The target is the nucleotidyltransferase substrate binding protein from Megasphaera, possibly a single domain of it.

Target sequence: MKTIDLFSQGLNDFSSLQKEDLSNVFILHGIVHWFMDEFDLGQQVFRDYLSESNPSLAISLTPKELILDAYERHLFVDESVWLSMLKDRYRPDCTEPVEEKVQRITRYYVPAFESMIEALEN

Starting nanobody, numbered sequentially along the chain: QVQLVESGGGLVQAGGSLRLSCAASGYGFRIIFMGWFRQAPGKEREGVAAMISIGNEALYADSVKGRFTISRDKGKNTVYLQMDSLKPEDTATYYCAAFVRDVSRTFYIQWGQGTQVTVSS

Folding the sequences together gives this model.
């Protein structure tokens, strides 16, 4: 299964997680773990795309460099949102309530994932 | 598919102790975290305790803090719930739950069948 197919399936998994009791902090931590996995898949989707034309570059770029390169190729809707994801993925604020992180995922990150899929299909 | 096997439930007097265990078995999956939920008659299911993956952090419901301790067996997909100073209010069916990713990268929650804990006064 291609990475883009796994990434798209992850959005269906998120819809299923939202059917759980979201007042339950254990479920909220599950959503945060989902986000980390989905973000990594999104990075790999772009790395696969770059790899078709420049395999050496695709392997060598850091996660931040991948986001910047994808932005230059017009594959992302909002670079600042993807850089915010990067911070949450690698340098999370451990003092932030998990509820606020899930709200940010739902309001900003999920729409950005959907925009990436739309951009790659067109 | 993951299978969860629970044990350790039973009848105990108030002030007593029980230790629940839950072992995950099978292949083709990765356990993200495991925890315990409970449901008393006429009440909604509530989270009790969980071992979240990063830093081996444990989360507890306020009603059990200081009395219940969650732990896991190193090198195994087994989680334990040590329940001390039990009260009649702790009477419930206790469910093991695992947040799982399978080989198809599908995320889901696997539930155990539950084990009854009854605390008599």
């Amino acid at each position: 299964m291609k990475t883009i197919d796994l990434f798209s399936q992850g959005l269906n998994d998120f819809s299923s997680l939202q059917k759980e009791d979201l007042s339950n902090v254990f479920i909220l931590h599950g959503i945060v773990h989902w986000f980390m996995d989905e973000f990594d898949l999104g990075q790999q989707v772009f790395r696969d795309y770059l790899s078709e034309s420049n395999p050496s570059l695709a392997i060598s770029l850091t996660p931040k460099e991948l986001i910047l390169d994808a932005y230059e190729r017009h594959l992302f809707v909002d670079e600042s949102v993807w850089l915010s994801m990067l911070k949450d993925r690698y340098r999370p604020d451990c003092t932030e309530p998990v509820e606020e992180k899930v709200q940010r995922i739902t309001r900003y990150y999920v729409p950005a994932f959907e925009s990436m899929i739309e951009a790659l299909e067109n | 598919q993951v299978q969860l096997v629970e044990s350790g439930g039973g009848l105990v007097q108030a002030g007593g102790s029980l230790r629940l265990s839950c072992a995950a078995s099978g292949y083709g999956f990765r356990i993200i975290f495991m925890g315990w939920f409970r449901q008393a008659p006429g009440k909604e299911r509530e989270g009790v305790a969980a071992m979240i993956s990063i830093g081996n952090e444990a989360l507890y419901a306020d009603s059990v803090k200081g009395r219940f301790t969650i732990s896991r067996d190193k090198g195994k997909n087994t989680v334990y719930l040590q329940m001390d100073s039990l009260k009649p209010e702790d009477t419930a069916t206790y469910y093991c739950a695992a947040f799982v990713r399978d080989v198809s990268r599908t995320f889901y929650i696997q539930w155990g069948q539950g084990t009854q804990v009854t605390v008599s006064s």

All structures and outcomes here come from computed predictions, and no affinity has been measured.

The first mutant carries R105K and F107Y, both in CDR3. In the starting design, our initial template, R105 forms a salt bridge with target D37 and leans on L41, while F107 lies against target W34 and D37 and hydrogen-bonds through its backbone to D13. Predicted binding is essentially unchanged, so the template stays. The lysine moves to target L6, and the tyrosine contacts L17 and W34 and hydrogen-bonds to D37, giving up the D13 bond. Binder R30 also picks up a salt bridge with D37, so the gains and losses may simply cancel.

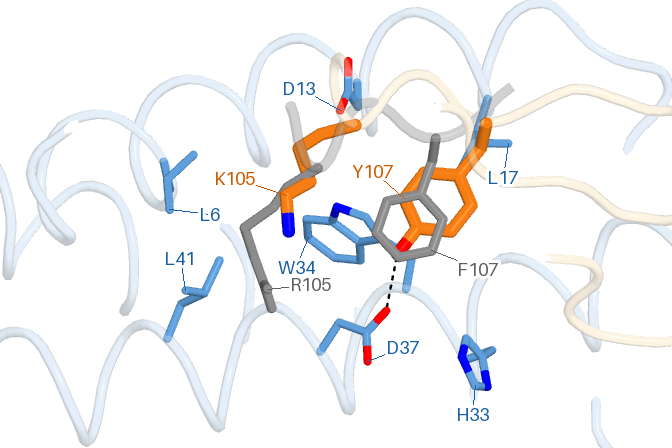
R105K and F107Y near target L6, D13, W34 and D37, with old side chains gray, new ones orange and target residues blue. Throughout, dashed lines are the polar contacts of just the one model drawn; the text follows the consensus of the predictions, so the two can differ.

Next come F99W and S104A, also in CDR3. F99 rests on target L17 and G30, and S104 only grazes L6 and Q9. This mutant scores level with the template and is set aside. The tryptophan keeps both contacts and reaches target I27, while the alanine makes no lasting contact. The pose shifts, which suggests that the larger ring is accommodated by moving the nanobody.

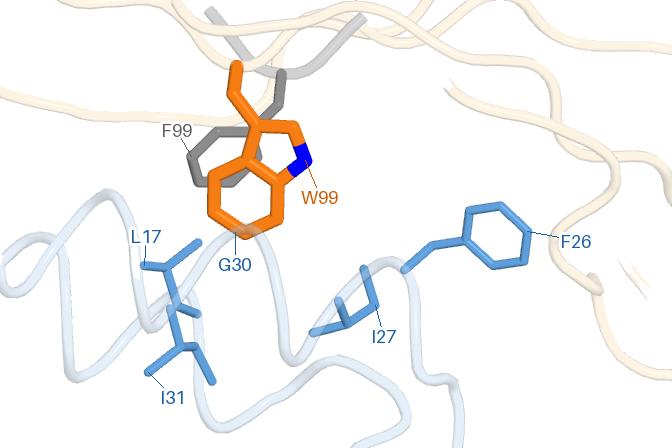
F99W among target L17, F26, I27, G30 and I31.

F99Y, on its own, adds a hydroxyl to that same ring over target L17 and G30. It is predicted to bind far worse, and the nanobody can no longer be placed with confidence. There are thus no reliable new contacts to read. Still, glycine leaves a shallow hollow on a helix that suits a nonpolar ring, and a hydroxyl pushed into such a spot may lose its water without finding a partner.

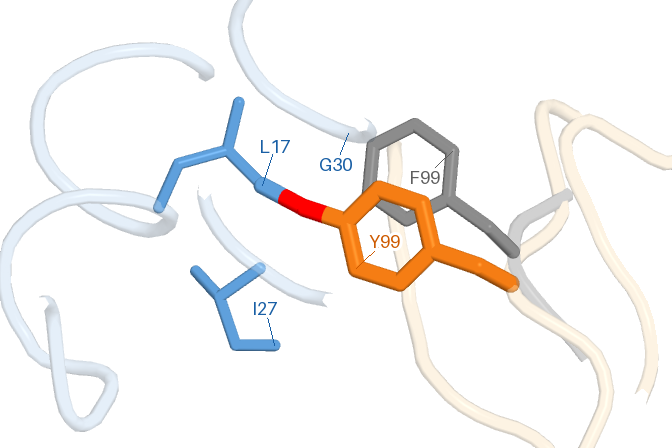
F99Y with target L17, I27 and G30.

The following mutant pairs I54S in CDR2, where the isoleucine touches target H33, with I109L in CDR3, where it touches E20. Together they are predicted to improve binding, and this becomes the template. The serine lets go of the target, and the hydrogen bond from neighboring S53 to H33 disappears, while the leucine stays on E20. Binder F99 now reaches I27, and F107 trades D37 for L17 and H33. The benefit may come from this reseating of the CDR3 rings, though it cannot be assigned to either mutation alone.

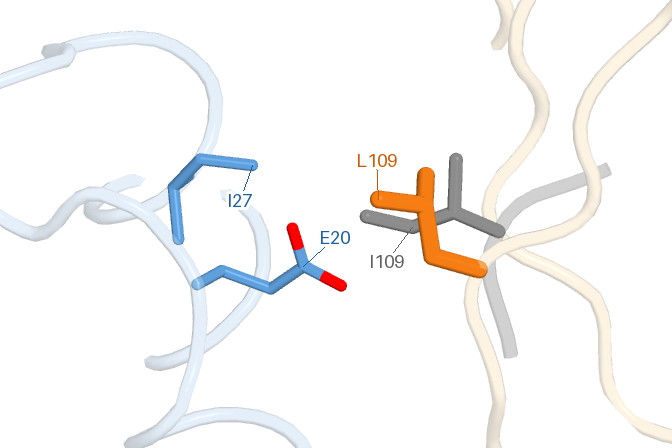
I109L beside target E20 and I27.

A97W puts a large ring at the base of CDR3, where the alanine has no persistent contact with the target. The mutant scores far below the template. The tryptophan does reach target F26 and I27, while binder F107 loses H33. The contacts do not explain so large a drop, though the indole may crowd the foot of the loop.

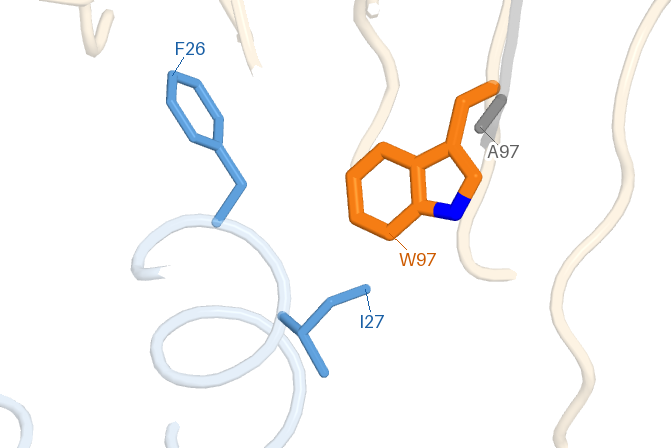
A97W next to target F26 and I27.

I32P and R101E change a CDR1 residue that rests on target H33 and a CDR3 residue that forms a salt bridge with target D37. By the score, the pair is markedly inferior. The proline falls away from the target, the glutamate puts a negative charge beside D37, and binder F107 loses its backbone bond to D13. Charge repulsion is a likely cause, but proline also restricts the backbone and could share the blame.

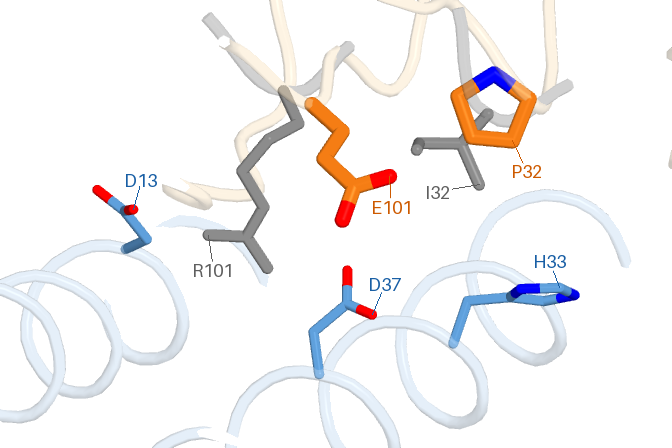
I32P and R101E with target D13, H33 and D37.

F99T and T106I come next. F99 in this template covers target L17, I27 and G30, whereas T106 only brushes Q9 and D13. The mutations are predicted to impair binding severely, and no dependable pose emerges. Threonine is probably too small to cover the patch that the ring occupies, although the isoleucine's part is not separated out.

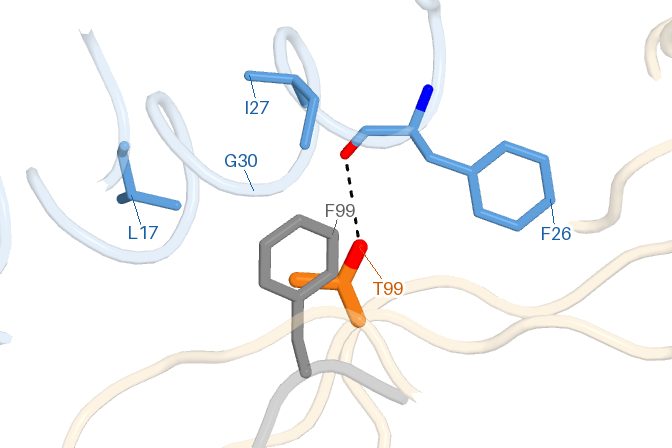
F99T with target L17, F26, I27 and G30.

R105N is then combined with L109W. Here R105 lies along target L6 and L41, without its original salt bridge, and L109 touches E20. This mutant scores above the template and replaces it. The asparagine keeps contact with L6 and hydrogen-bonds to the L6 backbone and to E38, while its own backbone bonds to that of G10. The tryptophan spreads over target E20, F26 and I27. A short amide seems well suited to fastening the loop close to the helix, and a broad ring to covering exposed hydrophobic side chains. Either or both could account for the gain.

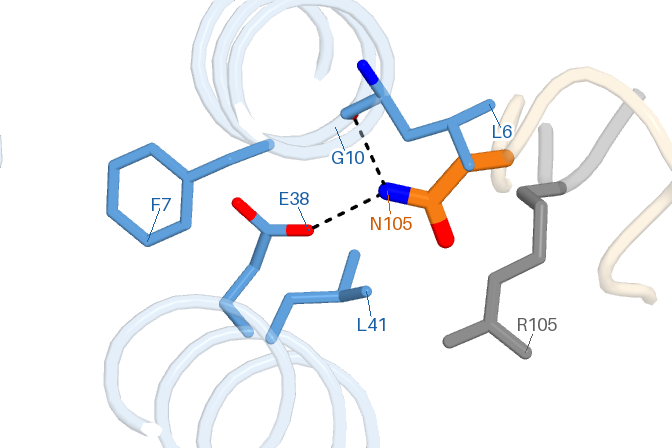
R105N among target L6, F7, G10, E38 and L41.

On this template, R101Y and S104I replace the arginine paired with target D37 and the serine that skims L6 and Q9. Predicted binding is much worse, with no trustworthy placement of the nanobody. Tyrosine cannot supply the positive charge, so loss of the salt bridge is a plausible reason, but a branched isoleucine might also disturb the loop.

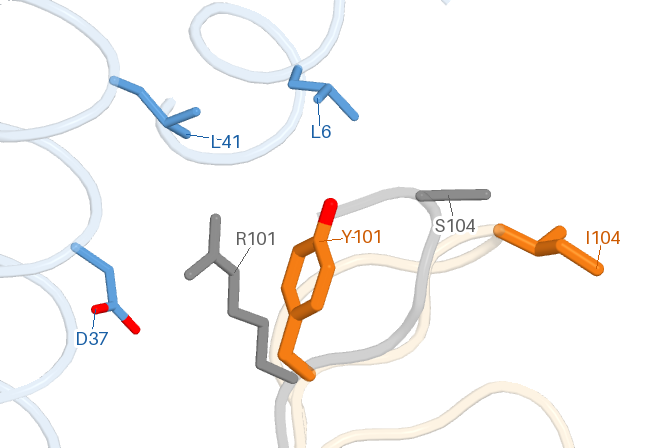
R101Y and S104I near target L6, D37 and L41.

F107Y now returns by itself. The phenylalanine sits against target G10, W34 and D37, with its backbone bonded to D13. The mutant falls far below the template in score. The tyrosine reaches L17 and hydrogen-bonds to D37, but binder N105 loses its bonds to G10 and E38, and R101 lies less closely against D37. Satisfying the hydroxyl apparently pulls the loop out of position. That would fit the first mutant, which tolerates this tyrosine and has no N105 bonds to lose.

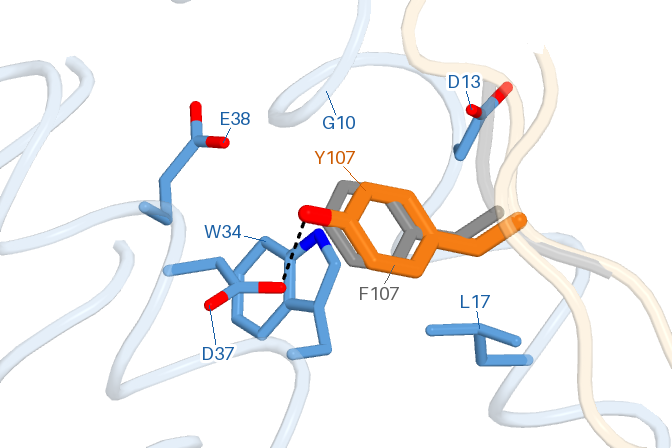
F107Y with target G10, D13, L17, W34, D37 and E38.

Another mutant joins F99W to T106N. F99 now contacts target L17, G30 and W34, and T106 hydrogen-bonds to Q9. The pair is predicted to impair binding greatly and leaves the pose uncertain. The earlier tryptophan at 99 comes with a shift in pose, which the more closely fastened loop may no longer allow. The asparagine at 106 could equally be responsible.

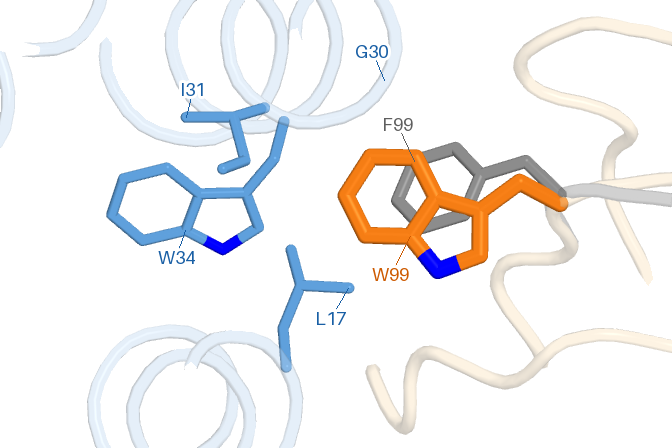
F99W among target L17, G30, I31 and W34.

F33Y and F99Y add hydroxyls to the CDR1 ring on target H29 and G30 and to the CDR3 ring on L17, G30 and W34. The result is far inferior by the score, again without a credible pose. Since F99Y alone does similar damage on the starting design, it may be sufficient here, and we learn little about F33Y.

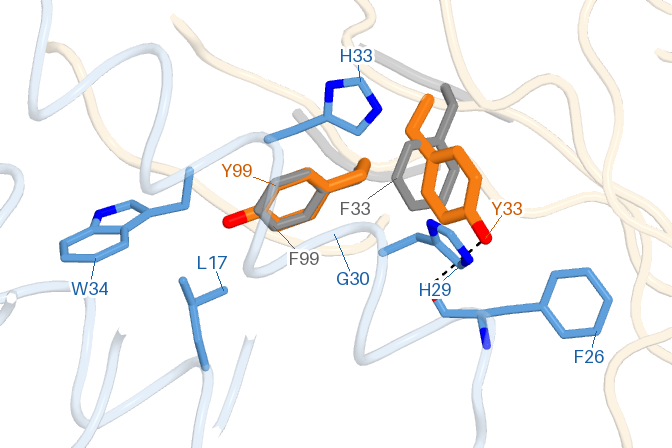
F33Y and F99Y with target L17, F26, H29, G30, H33 and W34.

T106R exchanges the threonine that hydrogen-bonds to target Q9 for a long, positively charged side chain. It is predicted to bind better and is carried forward as the template. The arginine lies along Q9 and D13, and the backbone of binder S104 takes over hydrogen bonding to Q9. The added surface contact probably helps, as may a positive charge near D13, although no salt bridge is seen.

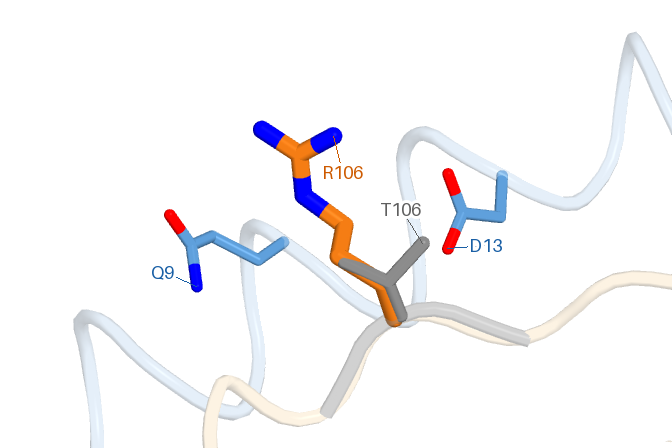
T106R alongside target Q9 and D13.

F107W enlarges the ring that contacts target G10, W34 and D37. The score hardly moves, and the template keeps its phenylalanine. The tryptophan preserves the backbone bond to D13 and the contacts with W34 and D37, exchanging G10 for H33. The site seems to have room for a larger aromatic ring without rewarding it.

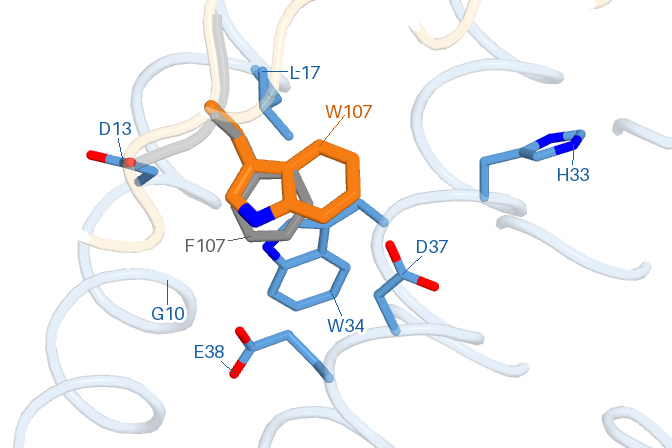
F107W with target G10, D13, H33, W34 and D37.

N105G and F107R alter both the asparagine, which bonds to target L6, G10 and E38 and touches L41, and the ring beside W34 and D37. This mutant is predicted to bind much worse. The arginine forms salt bridges with target D13, D37 and E38, but the glycine only glances off D13, and the backbone bonds from 107 to D13 and from S104 to Q9 are gone. Salt bridges must pay for stripping water from their charges, and these apparently cannot make up for a looser loop. The two mutations cannot be weighed separately.

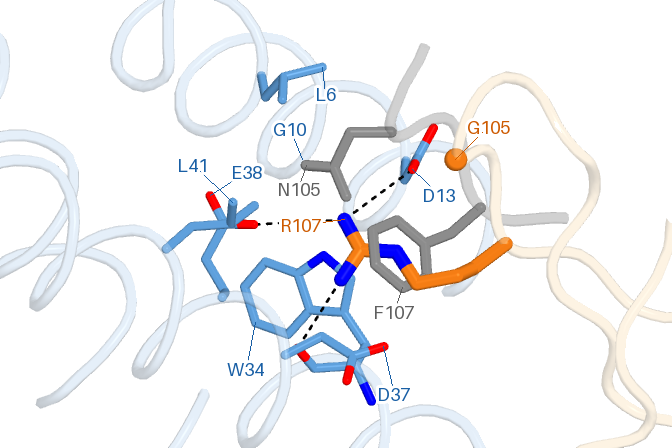
N105G and F107R among target L6, G10, D13, W34, D37, E38 and L41.

V103R is tried together with F107W. V103 makes only fleeting contact with target L6, and F107 holds its place against G10, W34 and D37. The mutant scores on a par with the template and is not adopted. The arginine stays just as peripheral, and the tryptophan sits as it does alone. Binder F99 loses W34 and S104 loses its bond to Q9, evidently at little net cost.

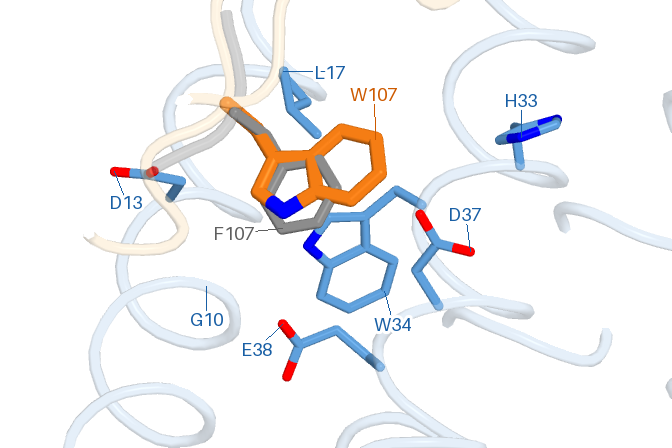
F107W with target D13, L17, H33, W34, D37 and E38.

The best design overall is the T106R mutant, which differs from the start by I54S, R105N, T106R and I109W, the last by way of leucine. It scores far above the starting nanobody, and its interface is predicted with confidence.

Final sequence: QVQLVESGGGLVQAGGSLRLSCAASGYGFRIIFMGWFRQAPGKEREGVAAMISSGNEALYADSVKGRFTISRDKGKNTVYLQMDSLKPEDTATYYCAAFVRDVSNRFYWQWGQGTQVTVSS

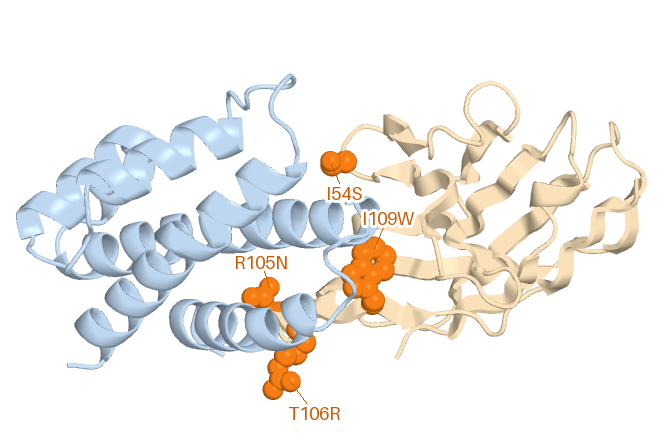
The whole final complex, with the target pale blue, the binder pale orange and the side chains that differ from the start as orange spheres.

The predictions favor a binder that lays aromatic rings across this target's helices and secures CDR3 with hydrogen bonds. Phenylalanine is the safest choice at 99, over target L17, G30 and W34, and at 107, against G10, W34 and D37, where tryptophan also serves. Target F26 and I27 are covered by binder W109 and framework F37, while F33, A50 and L59 also meet F26 and I32 rests on H33. On the polar side, the favored arrangement has R101 paired with target D37, a short amide at 105 bonding to L6 and E38, and arginine at 106 along Q9 and D13. Backbone bonds from binder 104, 105 and 107 to target Q9, G10 and D13 complete it.

The predictions argue against tyrosine at 99, tyrosine at 107 once N105 is in place, and tryptophan at 97. On the weaker evidence of paired mutations, they also discourage shrinking 99, removing or reversing the charge at 101, and trading N105 and F107 for glycine and arginine. New contacts appear to help here only when the loop keeps its fit against the helices.